# Editing a minibinder against ribonuclease P protein component 2

The target was ribonuclease P protein component 2 from unclassified Candidatus Bathyarchaeota.

Target sequence: MRRRYIAVKIELEDGELGKHGKVSKGEVWGAVWRSLLQLYGEYGASQADLSLIEHNPDENYAIFRCAHRALETVRAAISAVTKLGGRRAAFHIIYVSGTLKTLRKRMRDR

Starting binder: MVKFSEEFIEILKFTIENFARSERYFKEAEENGEDMEEERRGYRRGFLKLYEKFGEKTSDPELKELFEKALQ

Computed backbone of the complex, before any changes:
Amino acid sequence: MRRRYIAVKIELEDGELGKHGKVSKGEVWGAVWRSLLQLYGEYGASQADLSLIEHNPDENYAIFRCAHRALETVRAAISAVTKLGGRRAAFHIIYVSGTLKTLRKRMRDR
Amino acid sequence: MVKFSEEFIEILKFTIENFARSERYFKEAEENGEDMEEERRGYRRGFLKLYEKFGEKTSDPELKELFEKALQ
């Protein structure tokens, strides 16, 4: 099965510094999964074969994996996330690649 | 035409705003020498998919106009 890896930068609205803490991997996953379910239903979401591969709470990025045929569906679901851990959020898709190695190299070299 | 809840309409309006934020992000990256055209085009296709599923069908004229304006 062909896969796509999606690098996402997470922008969060300010609360008081340190008061809300960093978002967890579970919060990031839940936000995107819930969005996918809301927009496309259980069948559409299951067809995406979505996984959260990496989450860096210090740099506020995440890497997702999905089936290549679901890439546009997953892009839409990621774009529709509006809140994360009770804070207003925006997810920016910055790189998409067929391999994790290439994706990580692009992120490092930037 | 579909009447969405007020809560869902607000979610979609924020999604449109986030699309605009992503365009600024791509422009900044390009100013720093990155070629972001493929990523921008893909992001736009995903946003178009949201329009086709929800924006095109909404009975809320303000939401529909916001979607269509963002796609121009």

Every structure and binding verdict here comes from computation, not measurement.

## 1. I11Y and F54H

Following I11Y and F54H, predicted binding was greatly enhanced over the starting design. Ile11, in the binder's first helix, had only grazed the target. Tyr11 packed against target Ala80 and Thr82 and hydrogen-bonded to the Ala80 backbone. In the second helix, His54 sat against target Leu39 as Phe54 had. The tyrosine's reach and hydroxyl group were the likelier source of the gain, though it was not tested alone. This variant became the reference.

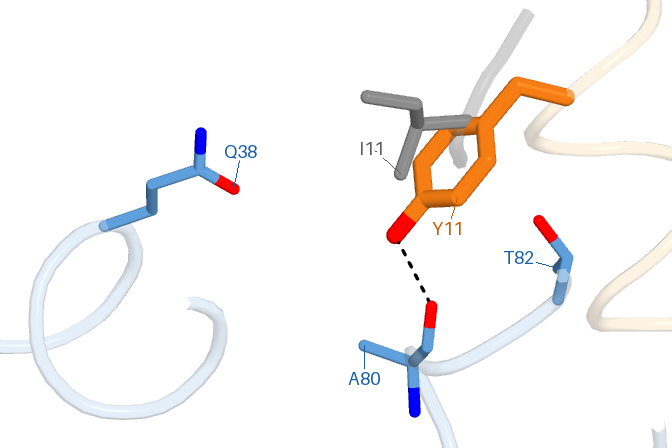
I11Y beside target Gln38, Ala80 and Thr82, with the old side chain gray, the new one orange and target residues blue. The close-ups each come from a single predicted structure, whose polar contacts are dashed; the text goes by what most predictions agree on, which may be fewer bonds.

## 2. G46I and K53R

Relative to the reference, G46I with K53R seemed to strongly disfavor the modelled complex. Ile46, in the second helix, added packing against target Arg75, Ala76 and Ser79. Arg53, however, lost the lysine's packing on target Leu39 and Tyr40 and its hydrogen bond to the Leu39 backbone. Binder Tyr11 and Thr15 also stopped packing on target Ala80, so the branched isoleucine may have propped the binder away. Neither edit was kept.

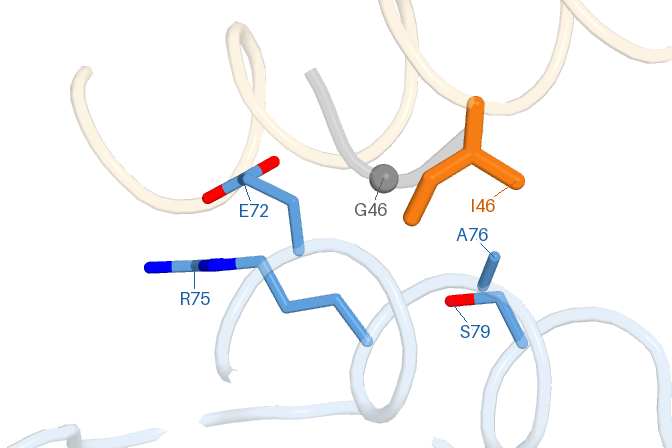
G46I with target Glu72, Arg75, Ala76 and Ser79.

## 3. F26L and H54L

In the F26L/H54L variant, the predicted bond with the target was weaker than in the reference. Leu26, in the first helix, packed on target Ile94, which Phe26 had only brushed. Leu54 gave up most of the histidine's contact with target Leu39, suggesting that a ring fitted there better. Binder Arg24 and Glu28 also lost salt bridges to target Glu11 and Arg110, respectively. The reference stood.

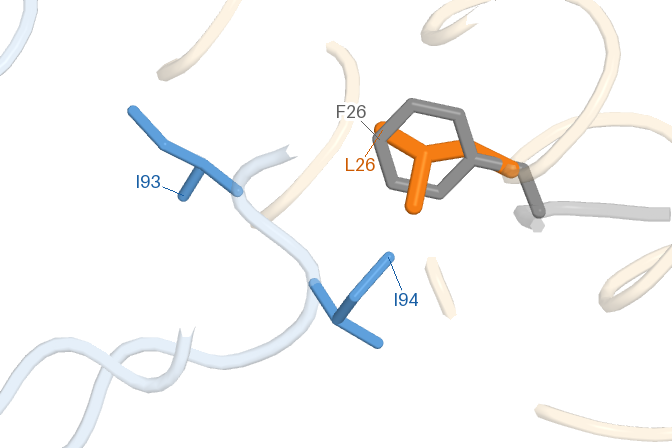
F26L next to target Ile93 and Ile94.

## 4. Y11L and E39P

For this binder, Y11L with E39P was predicted to hinder binding severely. Leu11 packed on target Gln38 but had no hydroxyl to maintain the bond to the Ala80 backbone. Pro39, in the second helix, exchanged a salt bridge with target Arg106 for packing on Ile94. Proline lacks a backbone NH and may also have strained the helix. The binder shifted on the target, and both edits were dropped.

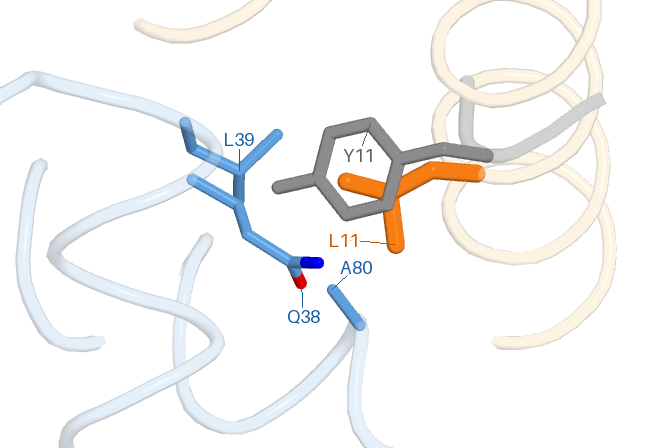
Y11L near target Gln38, Leu39 and Ala80, with the old binder laid onto the new pose.

## 5. M36V and R45L

In this model, M36V and R45L appeared to leave the binder much worse at binding. Met36, in the loop between the helices, had packed on target Tyr95. Arg45, in the second helix, had both lain against target Glu72 and paired with its charge. Valine has less reach and leucine has no charge, so either could have mattered. No reliable pose emerged, and the variant was discarded.

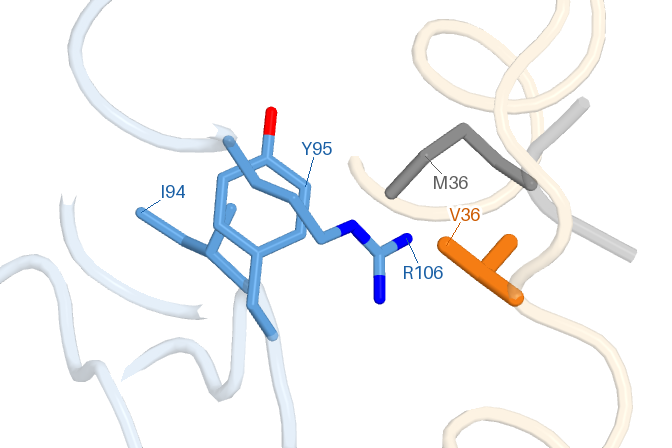
M36V with target Ile94, Tyr95 and Arg106.

## 6. N18A and E34V

Following N18A and E34V, computed binding was sharply reduced. Asn18, in the first helix, had hydrogen-bonded to target Arg88 and the backbones of Val81 and Ala89, while packing on Ala90. Alanine's methyl group could replace none of those bonds. In the loop, Val34 kept packing on target Tyr95 but lost a hydrogen bond to it and a salt bridge to Arg106. The pose moved, plausibly because the asparagine had held it in register. The reference was retained.

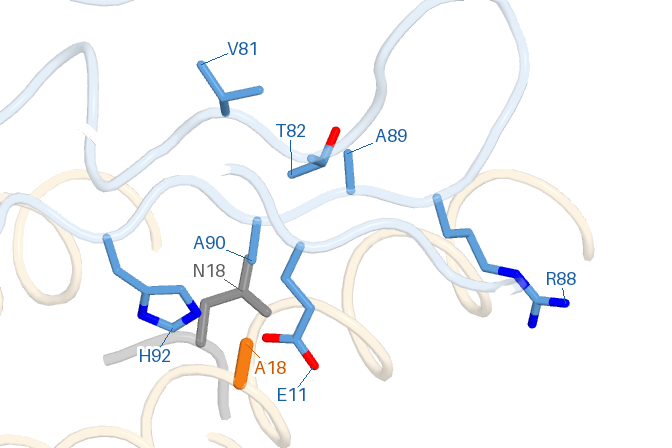
N18A among target Val81, Arg88, Ala89, Ala90 and His92.

## 7. E39L and L50M

Relative to the reference, E39L with L50M seemed to heavily disfavor the predicted complex. Both sites lay in the second helix, where Glu39 had paired with target Arg106 and Leu50 had rested on target Leu39 and Ala80. Removing an acid that faced a basic patch was a plausible cause, but with no dependable pose the new contacts could not be read. Neither edit went forward.

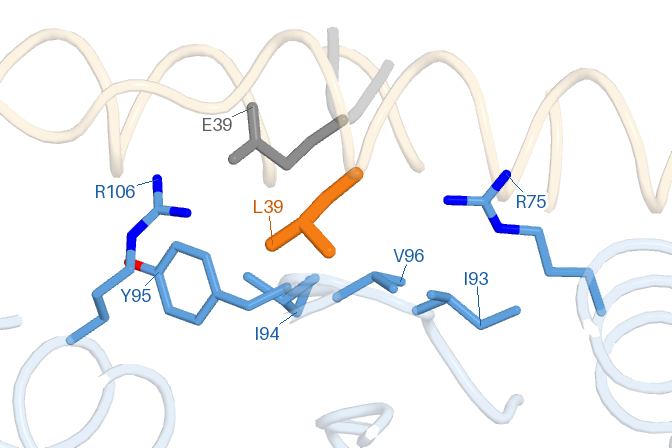
E39L near target Arg75, Ile94 and Arg106, with the variant laid onto the earlier design's pose.

## 8. S22H and Y43N

In the S22H/Y43N variant, the modelled bond with the target was stronger than in the reference. Ser22, in the first helix, had scarcely reached target His92. His22 packed on His92 and Ser79 and hydrogen-bonded to the Phe91 backbone. That backbone had been the partner of binder Tyr43, in the second helix, which also packed on target His92 and Ile93. The smaller Asn43 bonded to target Ser79 instead.

The edits looked complementary, with one helix vacating space and the other filling it. The pair was carried forward as the new reference.

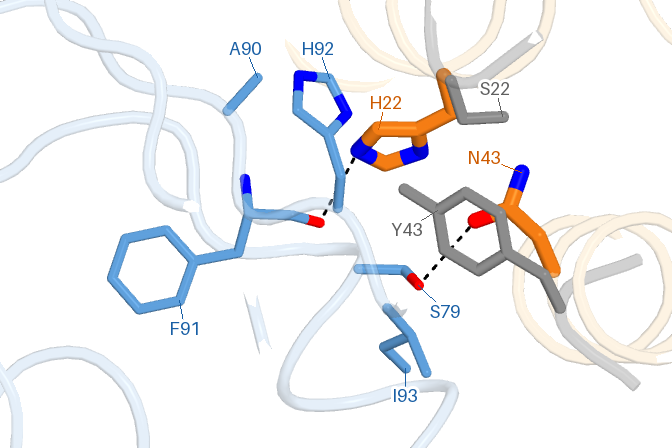
Y43N and S22H around target Ser79, Phe91, His92 and Ile93.

## 9. F26R and E39W

For this binder, F26R with E39W was expected to hinder binding badly. Phe26 had lightly touched target Ile93, whereas Arg26 found no lasting partner. Trp39 kept the glutamate's packing on target Ile94 but not on Tyr95, and binder Tyr25 lost its hydrogen bond to target Arg110. Adding a positive charge and removing a negative one may have been costly near the target's arginines. Both edits were set aside.

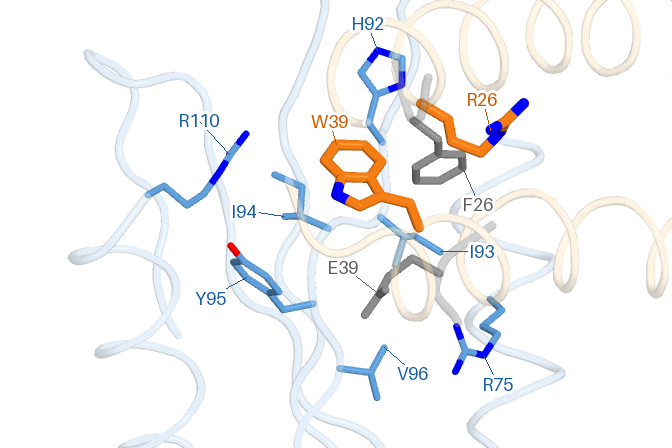
E39W and F26R with target Ile93, Ile94, Tyr95 and Arg110.

## 10. E34I and K49L

In this model, E34I and K49L appeared to leave the binder about as good at binding as before. Ile34 replaced the loop's salt bridge to target Arg110 with packing on the same residue. Leu49, in the second helix, settled against target Tyr40, which the lysine had only skimmed. Binder Glu38 also picked up a salt bridge to target Arg75. Gains and losses apparently balanced, and the reference did not change.

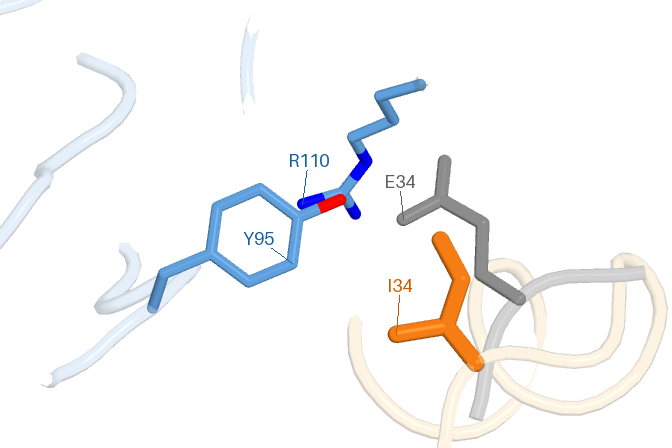
E34I beside target Tyr95 and Arg110.

## 11. G42E and H54F

Following G42E and H54F, predicted binding was enhanced. Gly42, in the second helix, had hardly met the target, while Glu42 packed along target Arg75. That placed an acid near a positive charge, although no salt bridge was seen between them. Restoring Phe54 recovered packing on target Leu39, from which the histidine had drifted. Binder Lys49 also gained a salt bridge with target Glu72. Either edit could have helped, and both entered the reference.

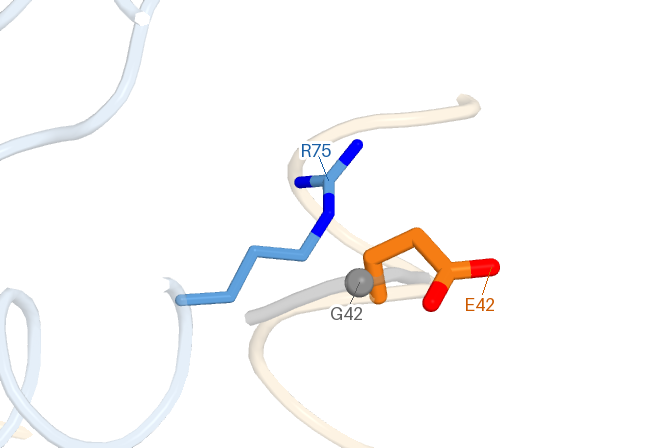
G42E alongside target Arg75.

## 12. R21Q and F54L

Relative to the reference, R21Q with F54L seemed to greatly disfavor the computed complex. Arg21, in the first helix, had formed salt bridges with target Glu11 and Glu13, despite lying near the like-charged Arg88. Neutral Gln21 hydrogen-bonded to Glu11 and still packed on Ala90, but could not pair charges. Leu54 again made little contact with target Leu39, and binder Leu50 came off that residue too. Both helices seemed to lose their hold, and the variant was dropped.

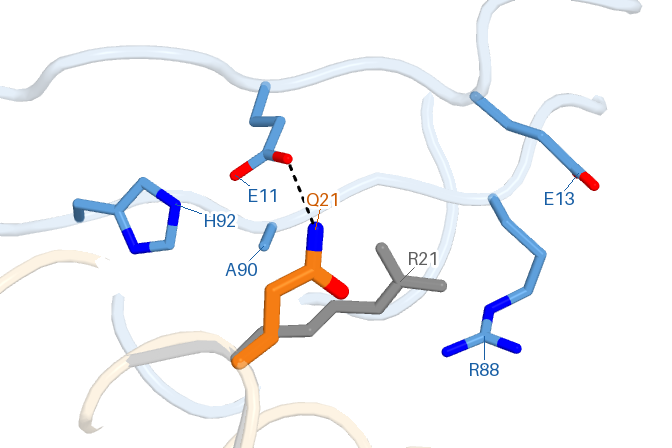
R21Q with target Glu11, Glu13, Arg88 and Ala90.

## 13. R21V and R45N

In the R21V/R45N variant, the predicted bond with the target was far weaker than in the reference. These edits removed the arginine that paired with target Glu11 and Glu13 and the one that paired with target Glu72. Short, uncharged replacements presumably could not serve either acidic site, and the model found no convincing placement for the binder. Both arginines stayed.

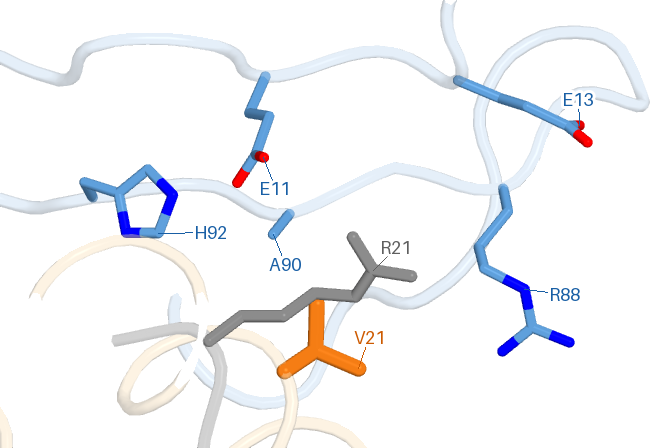
R21V near target Glu11, Glu13, Arg88 and Ala90.

## 14. Y11E and K53F

For this binder, Y11E with K53F was predicted to hinder binding greatly. Tyr11 had by now packed against target Gln38, Leu39 and Thr82 while bonding to the Ala80 backbone. Binder Glu11 offered only a hydrogen bond to target Gln38. Position 53 touched the target only lightly as either lysine or phenylalanine, so the missing tyrosine was the likelier explanation. The reference was kept.

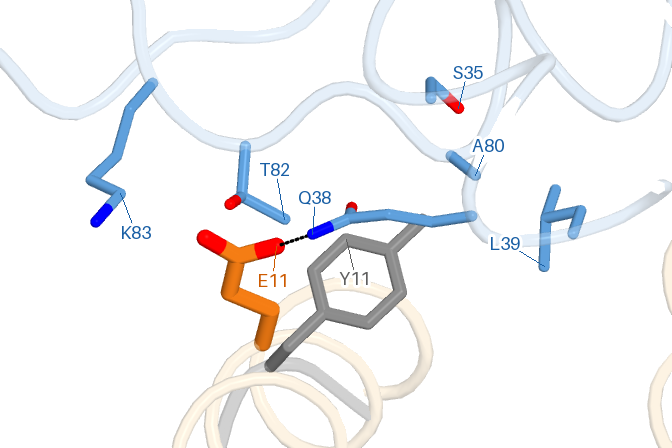
Y11E among target Gln38, Leu39, Ala80 and Thr82.

## 15. K49M and L50A

In this model, K49M and L50A appeared to leave the binder roughly no better or worse at binding. Met49 lost the lysine's salt bridge to target Glu72, as did the unedited binder Arg45, and Ala50 was too short to reach target Leu39. Binder Tyr11 gained a hydrogen bond to target Ser35, but the contacts did not really explain why the losses cost so little. The edits were not adopted.

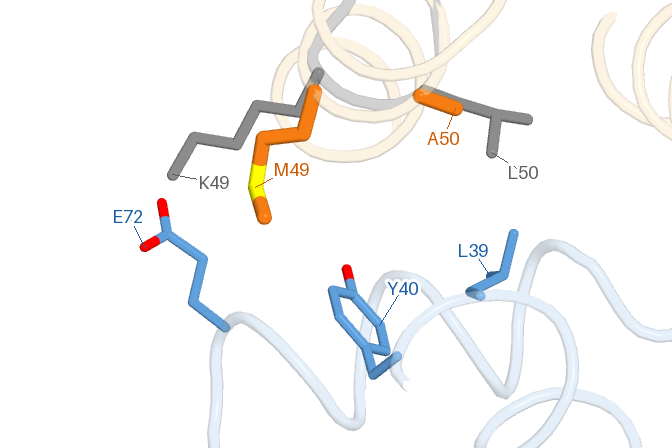
K49M and L50A with target Leu39, Tyr40 and Glu72.

## 16. E34D and E38P

Following E34D and E38P, predicted binding was essentially unaltered. The shorter Asp34 preserved the salt bridge to target Arg110. Binder Glu38, early in the second helix, had only grazed target Arg75, so little was lost when Pro38 made no persistent contact. Proline is also generally easier to accommodate near the start of a helix. The reference remained in place.

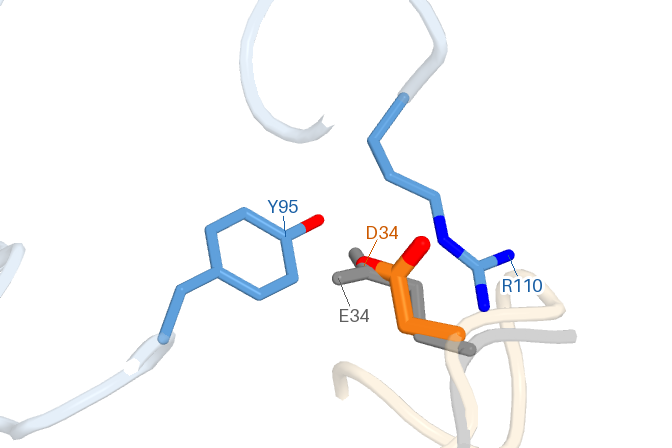
E34D next to target Tyr95 and Arg110.

## 17. N18F and E34S

Relative to the reference, N18F with E34S seemed to strongly disfavor the modelled complex, and no trustworthy pose was found. Phenylalanine is bulky and cannot make the hydrogen bonds that Asn18 made to target Val81, Arg88 and Ala89. Ser34 removed the charge facing target Arg110, but a similar loss had been tolerated in variant 10, making position 18 the stronger suspect. Neither edit was kept.

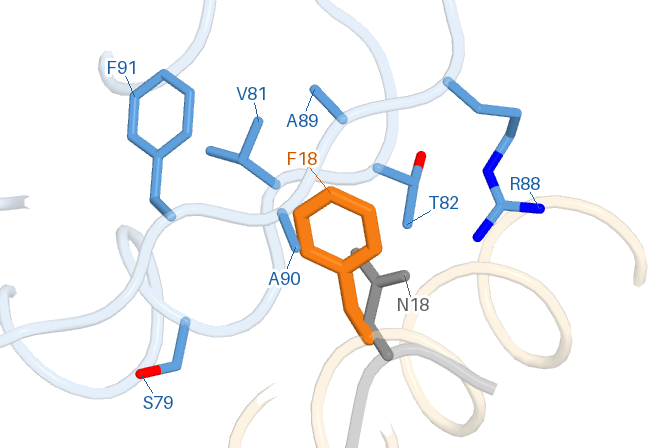
N18F near target Val81, Arg88, Ala89 and Ala90, with the variant laid onto the earlier design's pose.

## The best design and what the target favors

Variant 11 was the best overall, with a confidently modelled interface and far better predicted binding than the start. It carried I11Y, S22H, G42E and Y43N, with position 54 back at phenylalanine.

Final binder: MVKFSEEFIEYLKFTIENFARHERYFKEAEENGEDMEEERRENRRGFLKLYEKFGEKTSDPELKELFEKALQ

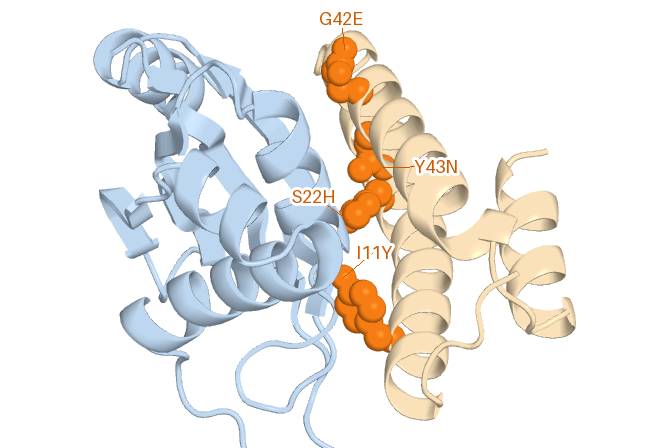
The whole final complex, with the target pale blue, the binder pale orange and side chains that differ from the start as orange spheres.

Because edits came in pairs, the preferences at single positions are inferences. On the first helix, the predictions favor side chains that both pack and hydrogen-bond: Tyr11 at target Ala80 and Thr82, and Asn18 at the backbones of target Val81 and Ala89. They also favor a long positive side chain, Arg21, facing target Glu11 and Glu13, and His22 against target His92 together with a small polar Asn43 at target Ser79. Binder Phe14, Glu17 and Tyr25 contributed contacts but were never varied.

On the second helix, the predictions favor Glu39 and Glu42 near target Arg75, and a ring at position 54 against target Leu39. Arg45, facing target Glu72, looks worth keeping, although its salt bridge was not always needed. Binder positions 34, 38, 49 and 50 tolerated some substitutions.

The changes to avoid, judging by the predictions, are those that remove the hydrogen-bonding groups at binder positions 11 and 18 or the charges at 21, 39 and 45. Leucine at 54 and a bulky side chain at 46 also look unfavorable, even when the variant gains packing somewhere.